Mutating a minibinder against a DUF3761 protein

The target is a DUF3761 domain-containing protein from Mycobacteriales.

Target sequence: MPSTVDPGRPGETAATSPAAGPADGDPPSTTVAAEDYRLREGGLGGDVYFVSPTGNIHCRLGDWTVAAAGCQAKGAPVPPGGEKECAGNEIYPASSLSRGYLLYPDRARPICFNQGYLGAPNAKKLPYNSSVAANGYTCTSRVEGVTCLTAAGAHGFFMSTQALRSW

Starting binder sequence: MDKKLEKLLKEIAKSLSPEQLEELIFLLITKQKQYKKIFKKFGASDEQIKEIEKFHKQYKGGKFFVLSTKILAKILKEIQ

Predicted complex (target, then binder):
């Protein structure tokens, strides 16, 4: 049971009814057009790429059959459940690895990378309180981090440079 | 898509089971600095490794891996 995945904000004050307020407790987000984040040049294959507003979290919503969606960050801690994968070895020591998740339709997998795979040098920033969707995945950028979900939110992850969790 | 790279990757993938091809793709996503050792583990000849290195230089490292994993994933989809 993912104890960190209470996505609702049940304590939101009901005293106001803002024009676009959420019904379920999550703050509202603006959905951006995926085409504004799609990179087709230089072999990037037409996937959606974005980076967090601070530049620290690099994400891709790729189209593929095994795992092309996810986020990675150099400064992030080892994700829970990724300790063995992220331990490193004499060829790629733990300090050289970036941390994150690959998101499949049926699970989020904690992963370490020994090189950038999910980033692109000209990826646009996804503004805070904005969401982008592609290939059955939706990612939302917030000041506290990036959340990416499968359809209906059955699986997903949250990451920042300070905390990572998945469900 | 570079048809010469696709032909090379198809040649390497011909001898691989679907499970082996999935593992190759995963390692090229996560362990890119060891790509020559990875391709050799999955049966690439020394000549094929030299050609892979040419493409790696041509496509500036990171783009090479995105192209290669997309091509290999397409091959995996076709054999399933």
């Amino acid at each position: 049971m993912p104890s960190t995945v209470d996505p609702g904000r049940p304590g939101e004050t009901a005293a106001t009814s803002p024009a676009a307020g959420p019904a379920d407790g999550d703050p509202p987000s603006t959905t951006v057009a995926a085409e504004d984040y799609r990179l087709r040049e230089g072999g990037l294959g037409g996937d959606v790429y974005f980076v967090s507003p601070t530049g620290n979290i690099h994400c891709r919503l790729g189209d593929w059959t095994v795992a092309a969606a996810g986020c990675q960050a150099k400064g992030a801690p080892v994700p829970p459940g990724g300790e063995k994968e992220c331990a490193g070895n004499e060829i790629y020591p733990a300090s050289s690895l970036s941390r994150g998740y690959l998101l499949y339709p049926d699970r989020a997998r904690p992963i370490c990378f020994n090189q950038g795979y999910l980033g692109a040098p000209n990826a646009k920033k996804l503004p805070y309180n904005s969401s982008v969707a592609a290939n059955g995945y939706t990612c939302t950028s917030r000041v506290e981090g990036v959340t990416c979900l499968t359809a209906a939110g059955a699986h997903g992850f949250f990451m920042s440079t300070q905390a990572l969790r998945s469900w | 898509m570079d048809k010469k790279l696709e032909k090379l990757l198809k040649e390497i993938a011909k001898s691989l089971s679907p499970e082996q091809l999935e593992e190759l793709i995963f390692l090229l996503i996560t362990k890119q600095k060891q790509y020559k050792k990875i391709f050799k583990k999955f049966g690439a000849s020394d000549e094929q490794i030299k050609e892979i290195e040419k493409f790696h230089k041509q496509y500036k490292g990171g783009k090479f891996f995105v192209l290669s994993t997309k091509i290999l994933a397409k091959i995996l989809k076709e054999i399933q």

All the structures and binding outcomes here come from computation, and none has been measured in an experiment.

Should we mutate F to Y at position 42, recognition of the target is predicted to stay about the same. This residue sits in the binder's helix 3 and makes no steady contact with the target, with or without the added hydroxyl. The starting design remains the template, meaning the best design so far and the one from which the next variant is made.

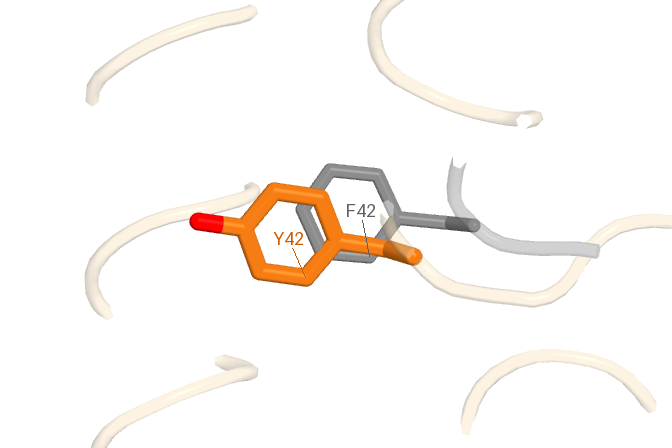
F to Y at position 42, with the old side chain in gray and the new one in orange; target residues, blue in close-ups, are too far away to appear here. Each close-up shows one of several predicted models, with close polar atoms joined by dashes; the text goes by what most predictions agree on, which may be fewer bonds.

In the variant with I to Q at position 29 and I to N at position 79, the binder's predicted hold on the target is weaker. I29, in helix 2, rests against the target's aromatic F113 and Y117, while I79, in helix 5, has no lasting contact. The variant yields no reliable bound structure to inspect. A polar amide probably suits that aromatic patch less well than isoleucine, though either mutation could be responsible. Both are dropped.

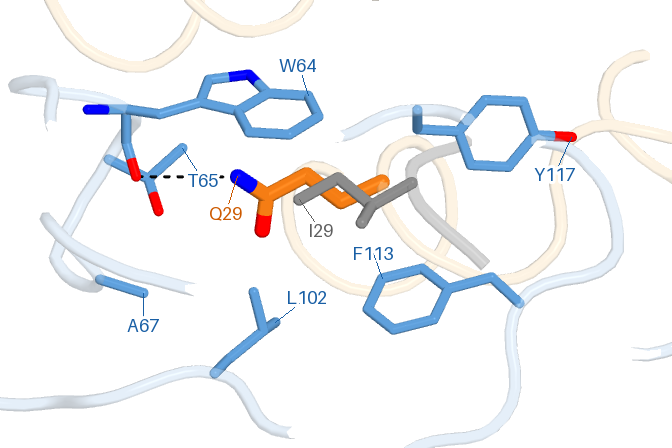
I to Q at position 29, with target residues including L102, F113 and Y117.

If the binder is changed from K to L at position 33, it is expected to bind more strongly. The lysine, in a loop, lies against target N114 and hydrogen bonds to it through its backbone. Leucine keeps both interactions and also reaches target Y92 and Q115, while binder V66 gains contact with target R60. An uncharged, branched side chain seems to fit this surface better. This variant becomes the template.

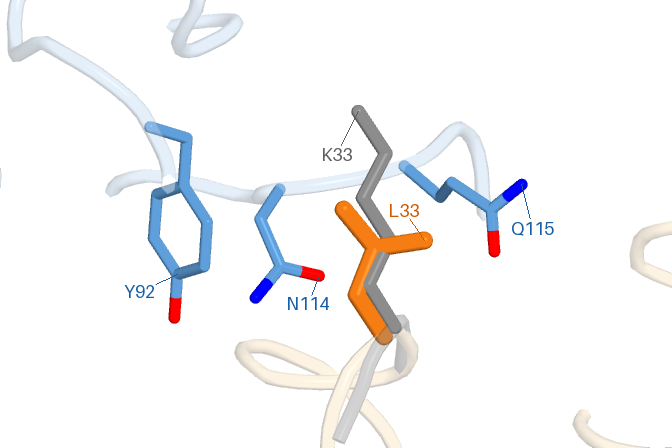
K to L at position 33, beside target Y92, N114 and Q115.

Put simply, F to M at position 26 with K to E at position 37 makes the modelled binder stick more tightly. In helix 2, F26 presses against target E85, R109 and I111, whereas M26 only grazes L102, Y104, R109 and I111. Position 37, in helix 3, has no steady contact either way. Binder K70 is no longer close to the like charge of target R60, but it loses a salt bridge to target D63, and binder K63 loses its packing against target G42. These contacts do not clearly explain the gain. Both mutations are carried forward.

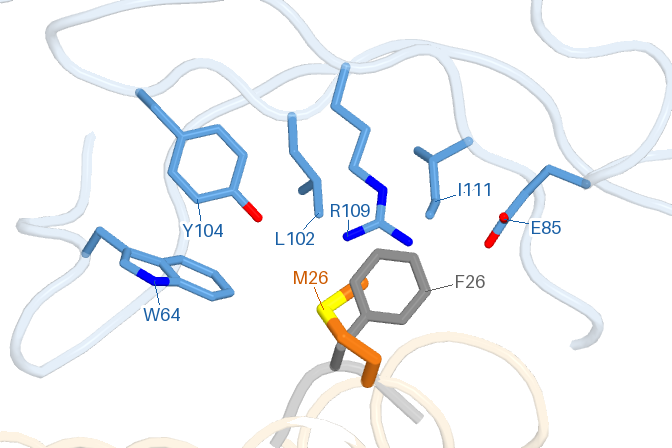
F to M at position 26, with target residues including E85, R109 and I111.

For Q to P at position 34, the predicted effect on affinity is strongly detrimental. The loop glutamine lies against target Y92 and hydrogen bonds to target N114; proline touches target I91 instead. The binder shifts, breaking the backbone hydrogen bonds from its T30 and Q32 to target N114 and separating Q32 from target Q115. New links from binder K77 and Q80 to target D63 and T65 apparently cannot make up for this. The template stays as it is.

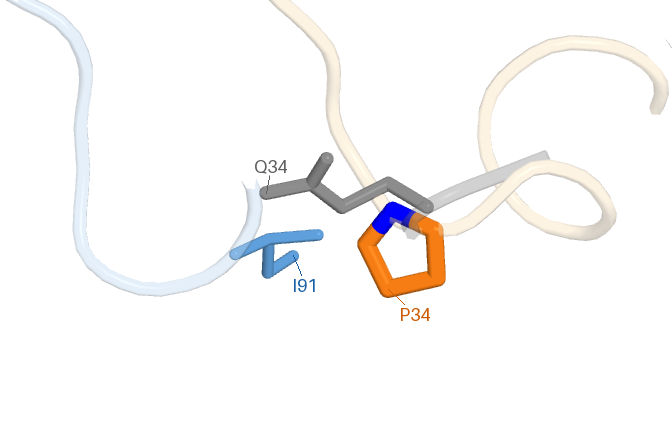
Q to P at position 34 near target I91, with the old binder overlaid on the new pose.

In the variant with G to N at position 62 and K to E at position 63, the computed interaction with the target is strengthened. Both sit in helix 5. Where glycine has no steady contact, N62 leans on target Y117 and hydrogen bonds to the backbone of Y117 and G119. Where lysine only brushes target E41 and G43, E63 settles against G42, G43 and L44 and hydrogen bonds to the G43 backbone. Binder Q32 also gains a hydrogen bond to target Q115, and K70 regains its salt bridge to target D63.

Glycine-rich loops leave their backbone accessible, which may be why these polar side chains suit this part of the target. The two mutations enter the template together, their separate contributions unknown.

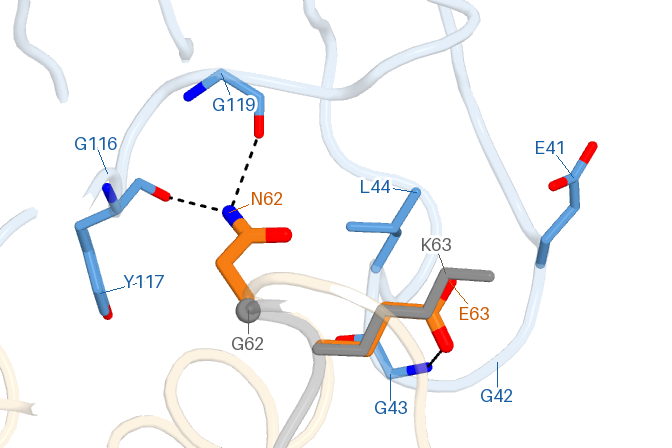
G to N at position 62 and K to E at position 63, with target residues including G42, G43, L44, Y117 and G119.

Should we mutate V to L at position 66 and K to G at position 70, predicted recognition deteriorates sharply. In the template's helix 5, V66 contacts target Y117, and K70 forms salt bridges with target D47 and D63 and lies against W64, albeit near R60. In the variant, L66 meets target L44 and G70 scarcely reaches G43 and L44. The binder moves, and its I29 gives up packing against target F113 and Y117 for W64. Lost charge pairing, a flexible glycine in a helix and extra bulk at 66 could all contribute. Neither mutation is kept.

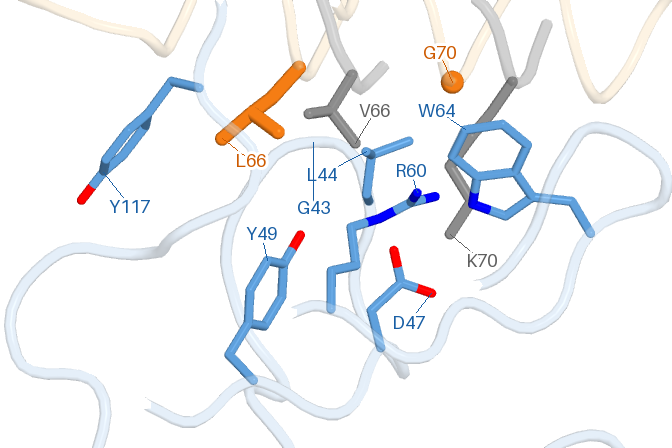
V to L at position 66 and K to G at position 70, with target residues including L44, D47, R60, W64 and Y117.

With F to T at position 65, the binder's modelled hold on the target is essentially unchanged. Both side chains reach from helix 5 to target Y117, suggesting that an aromatic ring is not essential here. Binder Q32 loses its hydrogen bond to target Q115, and binder E63 loses its G42 contact and G43 hydrogen bond, at no evident cost. The template keeps F65.

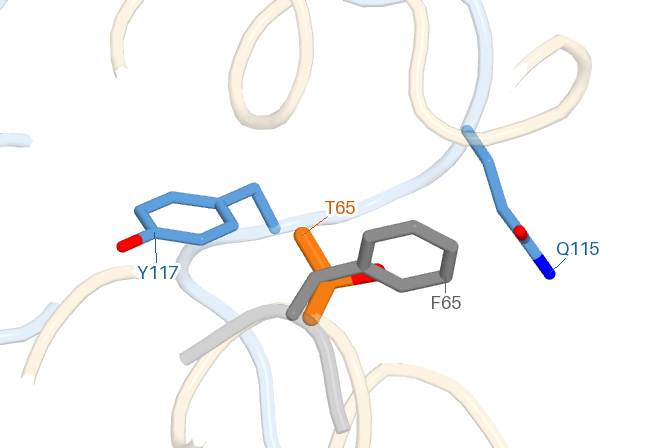
F to T at position 65, beside target Q115 and Y117.

If the current template is changed from Q to P at position 34, it is predicted to bind more strongly. Proline again trades target Y92 and N114 for I91, and binder Q32 again lets go of target N114 and Q115. This time, however, new backbone hydrogen bonds form, from binder L28 and I29 to target Q115 and from binder K31 to target N114.

Only N62 and E63 distinguish this variant from the earlier proline variant. Perhaps they steady helix 5 enough for the loop to rearrange around a rigid proline without displacing the binder. A mutation's predicted effect can therefore reverse with its background. P34 joins the template.

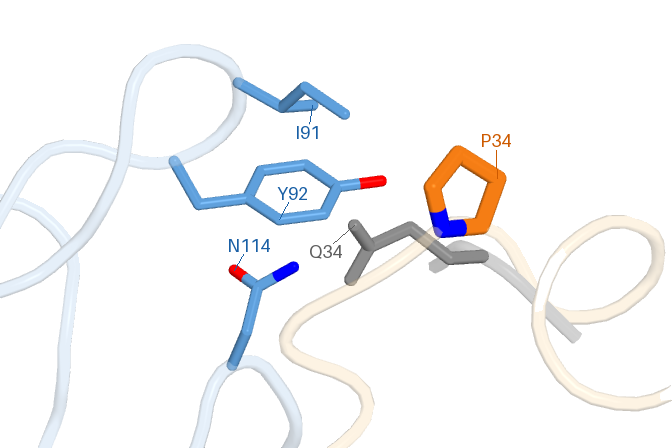
Q to P at position 34, with target I91, Y92 and N114.

Put simply, E to L at position 22 with Q to N at position 32 is expected to make the binder stick far less tightly. Loop residue Q32 now hydrogen bonds to the backbone of target E85 and C112 and touches L97. Asparagine, one carbon shorter, keeps a backbone hydrogen bond to target N89 but rests on N89 and Y92 instead. In helix 2, L22 gains a contact with target V66 that glutamate lacks, while binder M26 and F65 lose target R109 and Y117, respectively. Shorter reach at 32 is a plausible cause, but L22 may share the blame. Both are discarded.

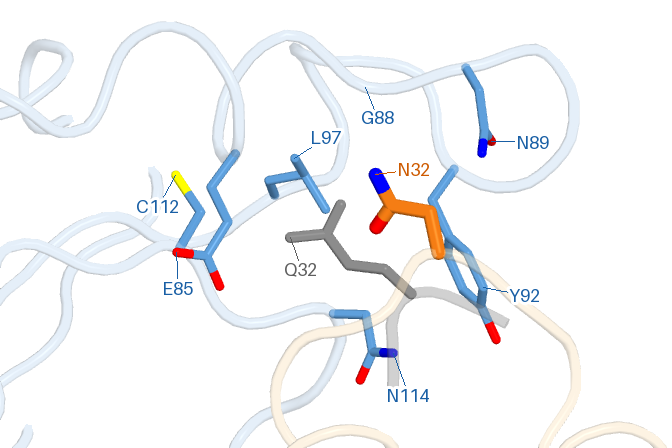
Q to N at position 32, with target residues including E85, N89, Y92, L97 and C112.

For I to K at position 79, no real effect on affinity is expected. Neither residue engages the target from this end of helix 5, so the new charge has no obvious partner there. The template keeps I79.

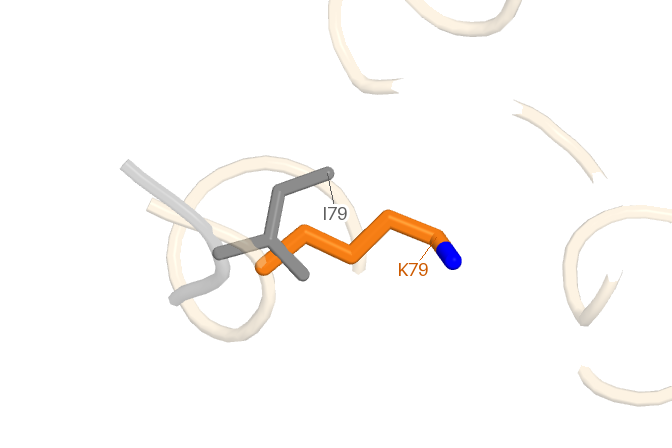
I to K at position 79, with no target residue near enough to draw.

In the variant with P to E at position 34 and N to S at position 62, the predicted interaction is preserved. E34 swaps proline's contact with target I91 for a hydrogen bond to Y92. N62 bonds to the backbone of target G116, Y117 and G119, while the shorter serine reaches only G116. Binder V66 gains contact with target R60, and binder K77 pairs with target D63. Gains and losses may cancel, and the template is unchanged.

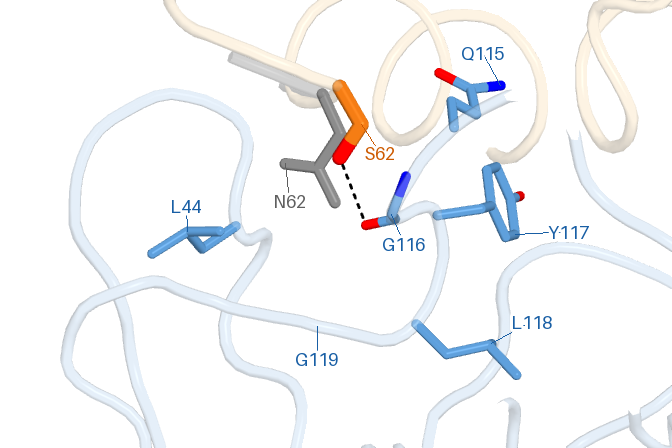
N to S at position 62, with target residues including G116, Y117 and G119.

Should we mutate L to K at position 33 and P to N at position 34, recognition is predicted to deteriorate. In the template, L33 only skims target N89, I91 and Y92, and P34 rests on I91. Both new residues hydrogen bond to target N114, with K33 lying against N114 and Q115 and N34 against Y92. Binder Q32 returns to target N114 and Q115, but the backbone bonds from binder L28, I29 and K31 disappear. The loop seems to revert to its earlier, less favorable arrangement, even though the mutated residues are well engaged. Neither is kept.

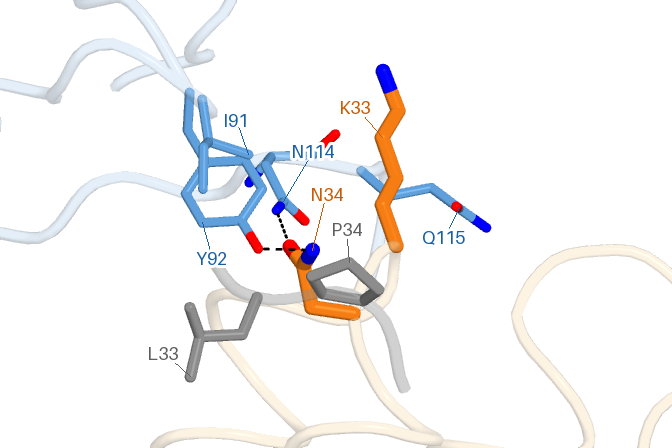
L to K at position 33 and P to N at position 34 near target I91, Y92, N114 and Q115, with the old binder overlaid on the new pose.

With E to F at position 22 and F to L at position 65, the binder's computed hold is much weaker. F22 adds a contact with target V66, but L65 hardly meets target Q115, whereas F65 lies against both Q115 and Y117. Binder Q32 also loses target L97 and C112. Since an earlier template tolerates threonine at 65, and both variants with a hydrophobic residue at 22 fare badly, position 22 is a suspect, though it is never mutated alone. The template stands.

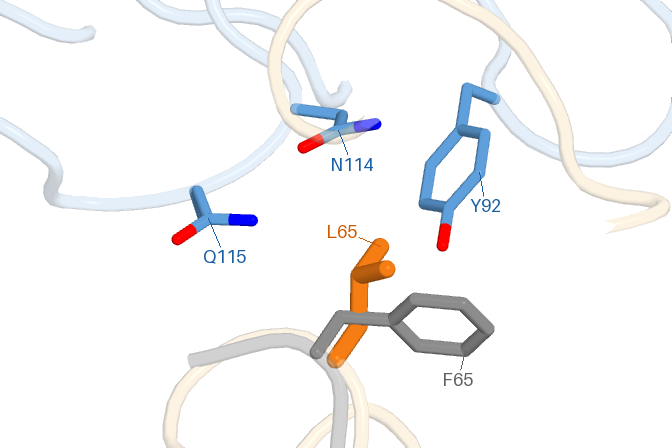
F to L at position 65 near target Y92, N114 and Q115, with the old binder overlaid on the new pose.

If the binder is changed from I to M at position 29, it is predicted to bind about as strongly. Methionine loses target F113 but keeps L102, Y117 and the backbone hydrogen bond to Q115. Another hydrophobic side chain of similar size appears to be adequate. I29 stays.

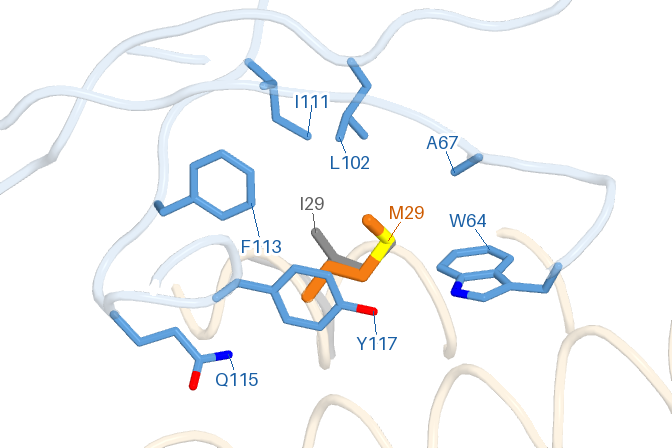
I to M at position 29, with target residues including L102, F113, Q115 and Y117.

Put simply, I to N at position 25 with T to F at position 69 makes the modelled binder stick far less tightly. T69, in helix 5, both touches and hydrogen bonds to target Y117, while I25, in helix 2, has no steady target contact. No trustworthy bound structure emerges for the variant. Phenylalanine lacks threonine's hydroxyl and may crowd Y117, and asparagine at 25 could disturb the binder's own fold. Both are dropped.

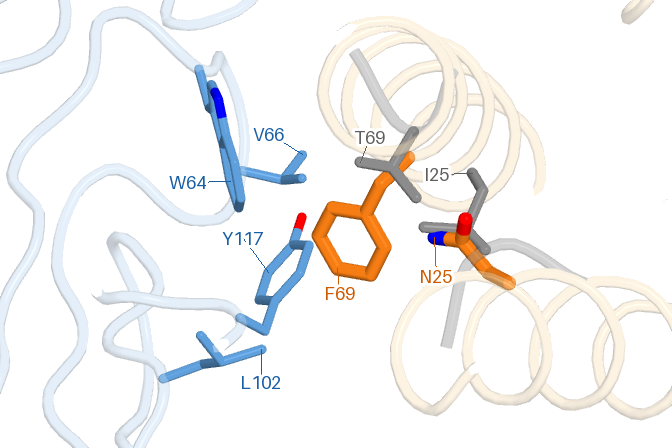
I to N at position 25 and T to F at position 69, with target W64, V66, L102 and Y117.

The best design overall is thus the template carrying M26, L33, P34, E37, N62 and E63. It is predicted to bind far better than the starting design, and its interface is modelled with confidence.

Final binder sequence: MDKKLEKLLKEIAKSLSPEQLEELIMLLITKQLPYKEIFKKFGASDEQIKEIEKFHKQYKGNEFFVLSTKILAKILKEIQ

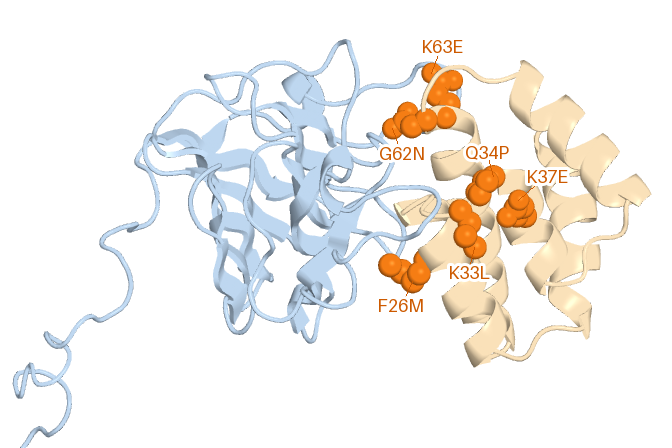
The final complex, with the target in pale blue, the binder in pale orange and the side chains that differ from the start as orange spheres.

The predictions favor a binder that surrounds target Y117 with two helices and hydrogen bonds to the nearby loops. In helix 2, that means a hydrophobic residue at 29, isoleucine or methionine, against target L102 and Y117, with M26 and T30 resting on target R109 and I111. The binder's backbone from 28 to 31 bonds to target N114 and Q115. In the binder's loop, the favored combination is a glutamine at 32 that reaches the target's backbone, leucine at 33 and proline at 34, with proline helping only once N62 and E63 are present.

In helix 5, the predictions favor polar side chains at 62 and 63 that bond to the target's glycine-rich loops, compact V66 and T69 against target Y117, and a lysine at 70 paired with target D47. Position 65 can meet Y117 with phenylalanine or threonine. They disfavor variants with a polar residue at 29, a shorter one at 32, a bulky one at 69, glycine at 70 or a hydrophobic one at 22, although each of these warnings comes from paired mutations and remains an inference.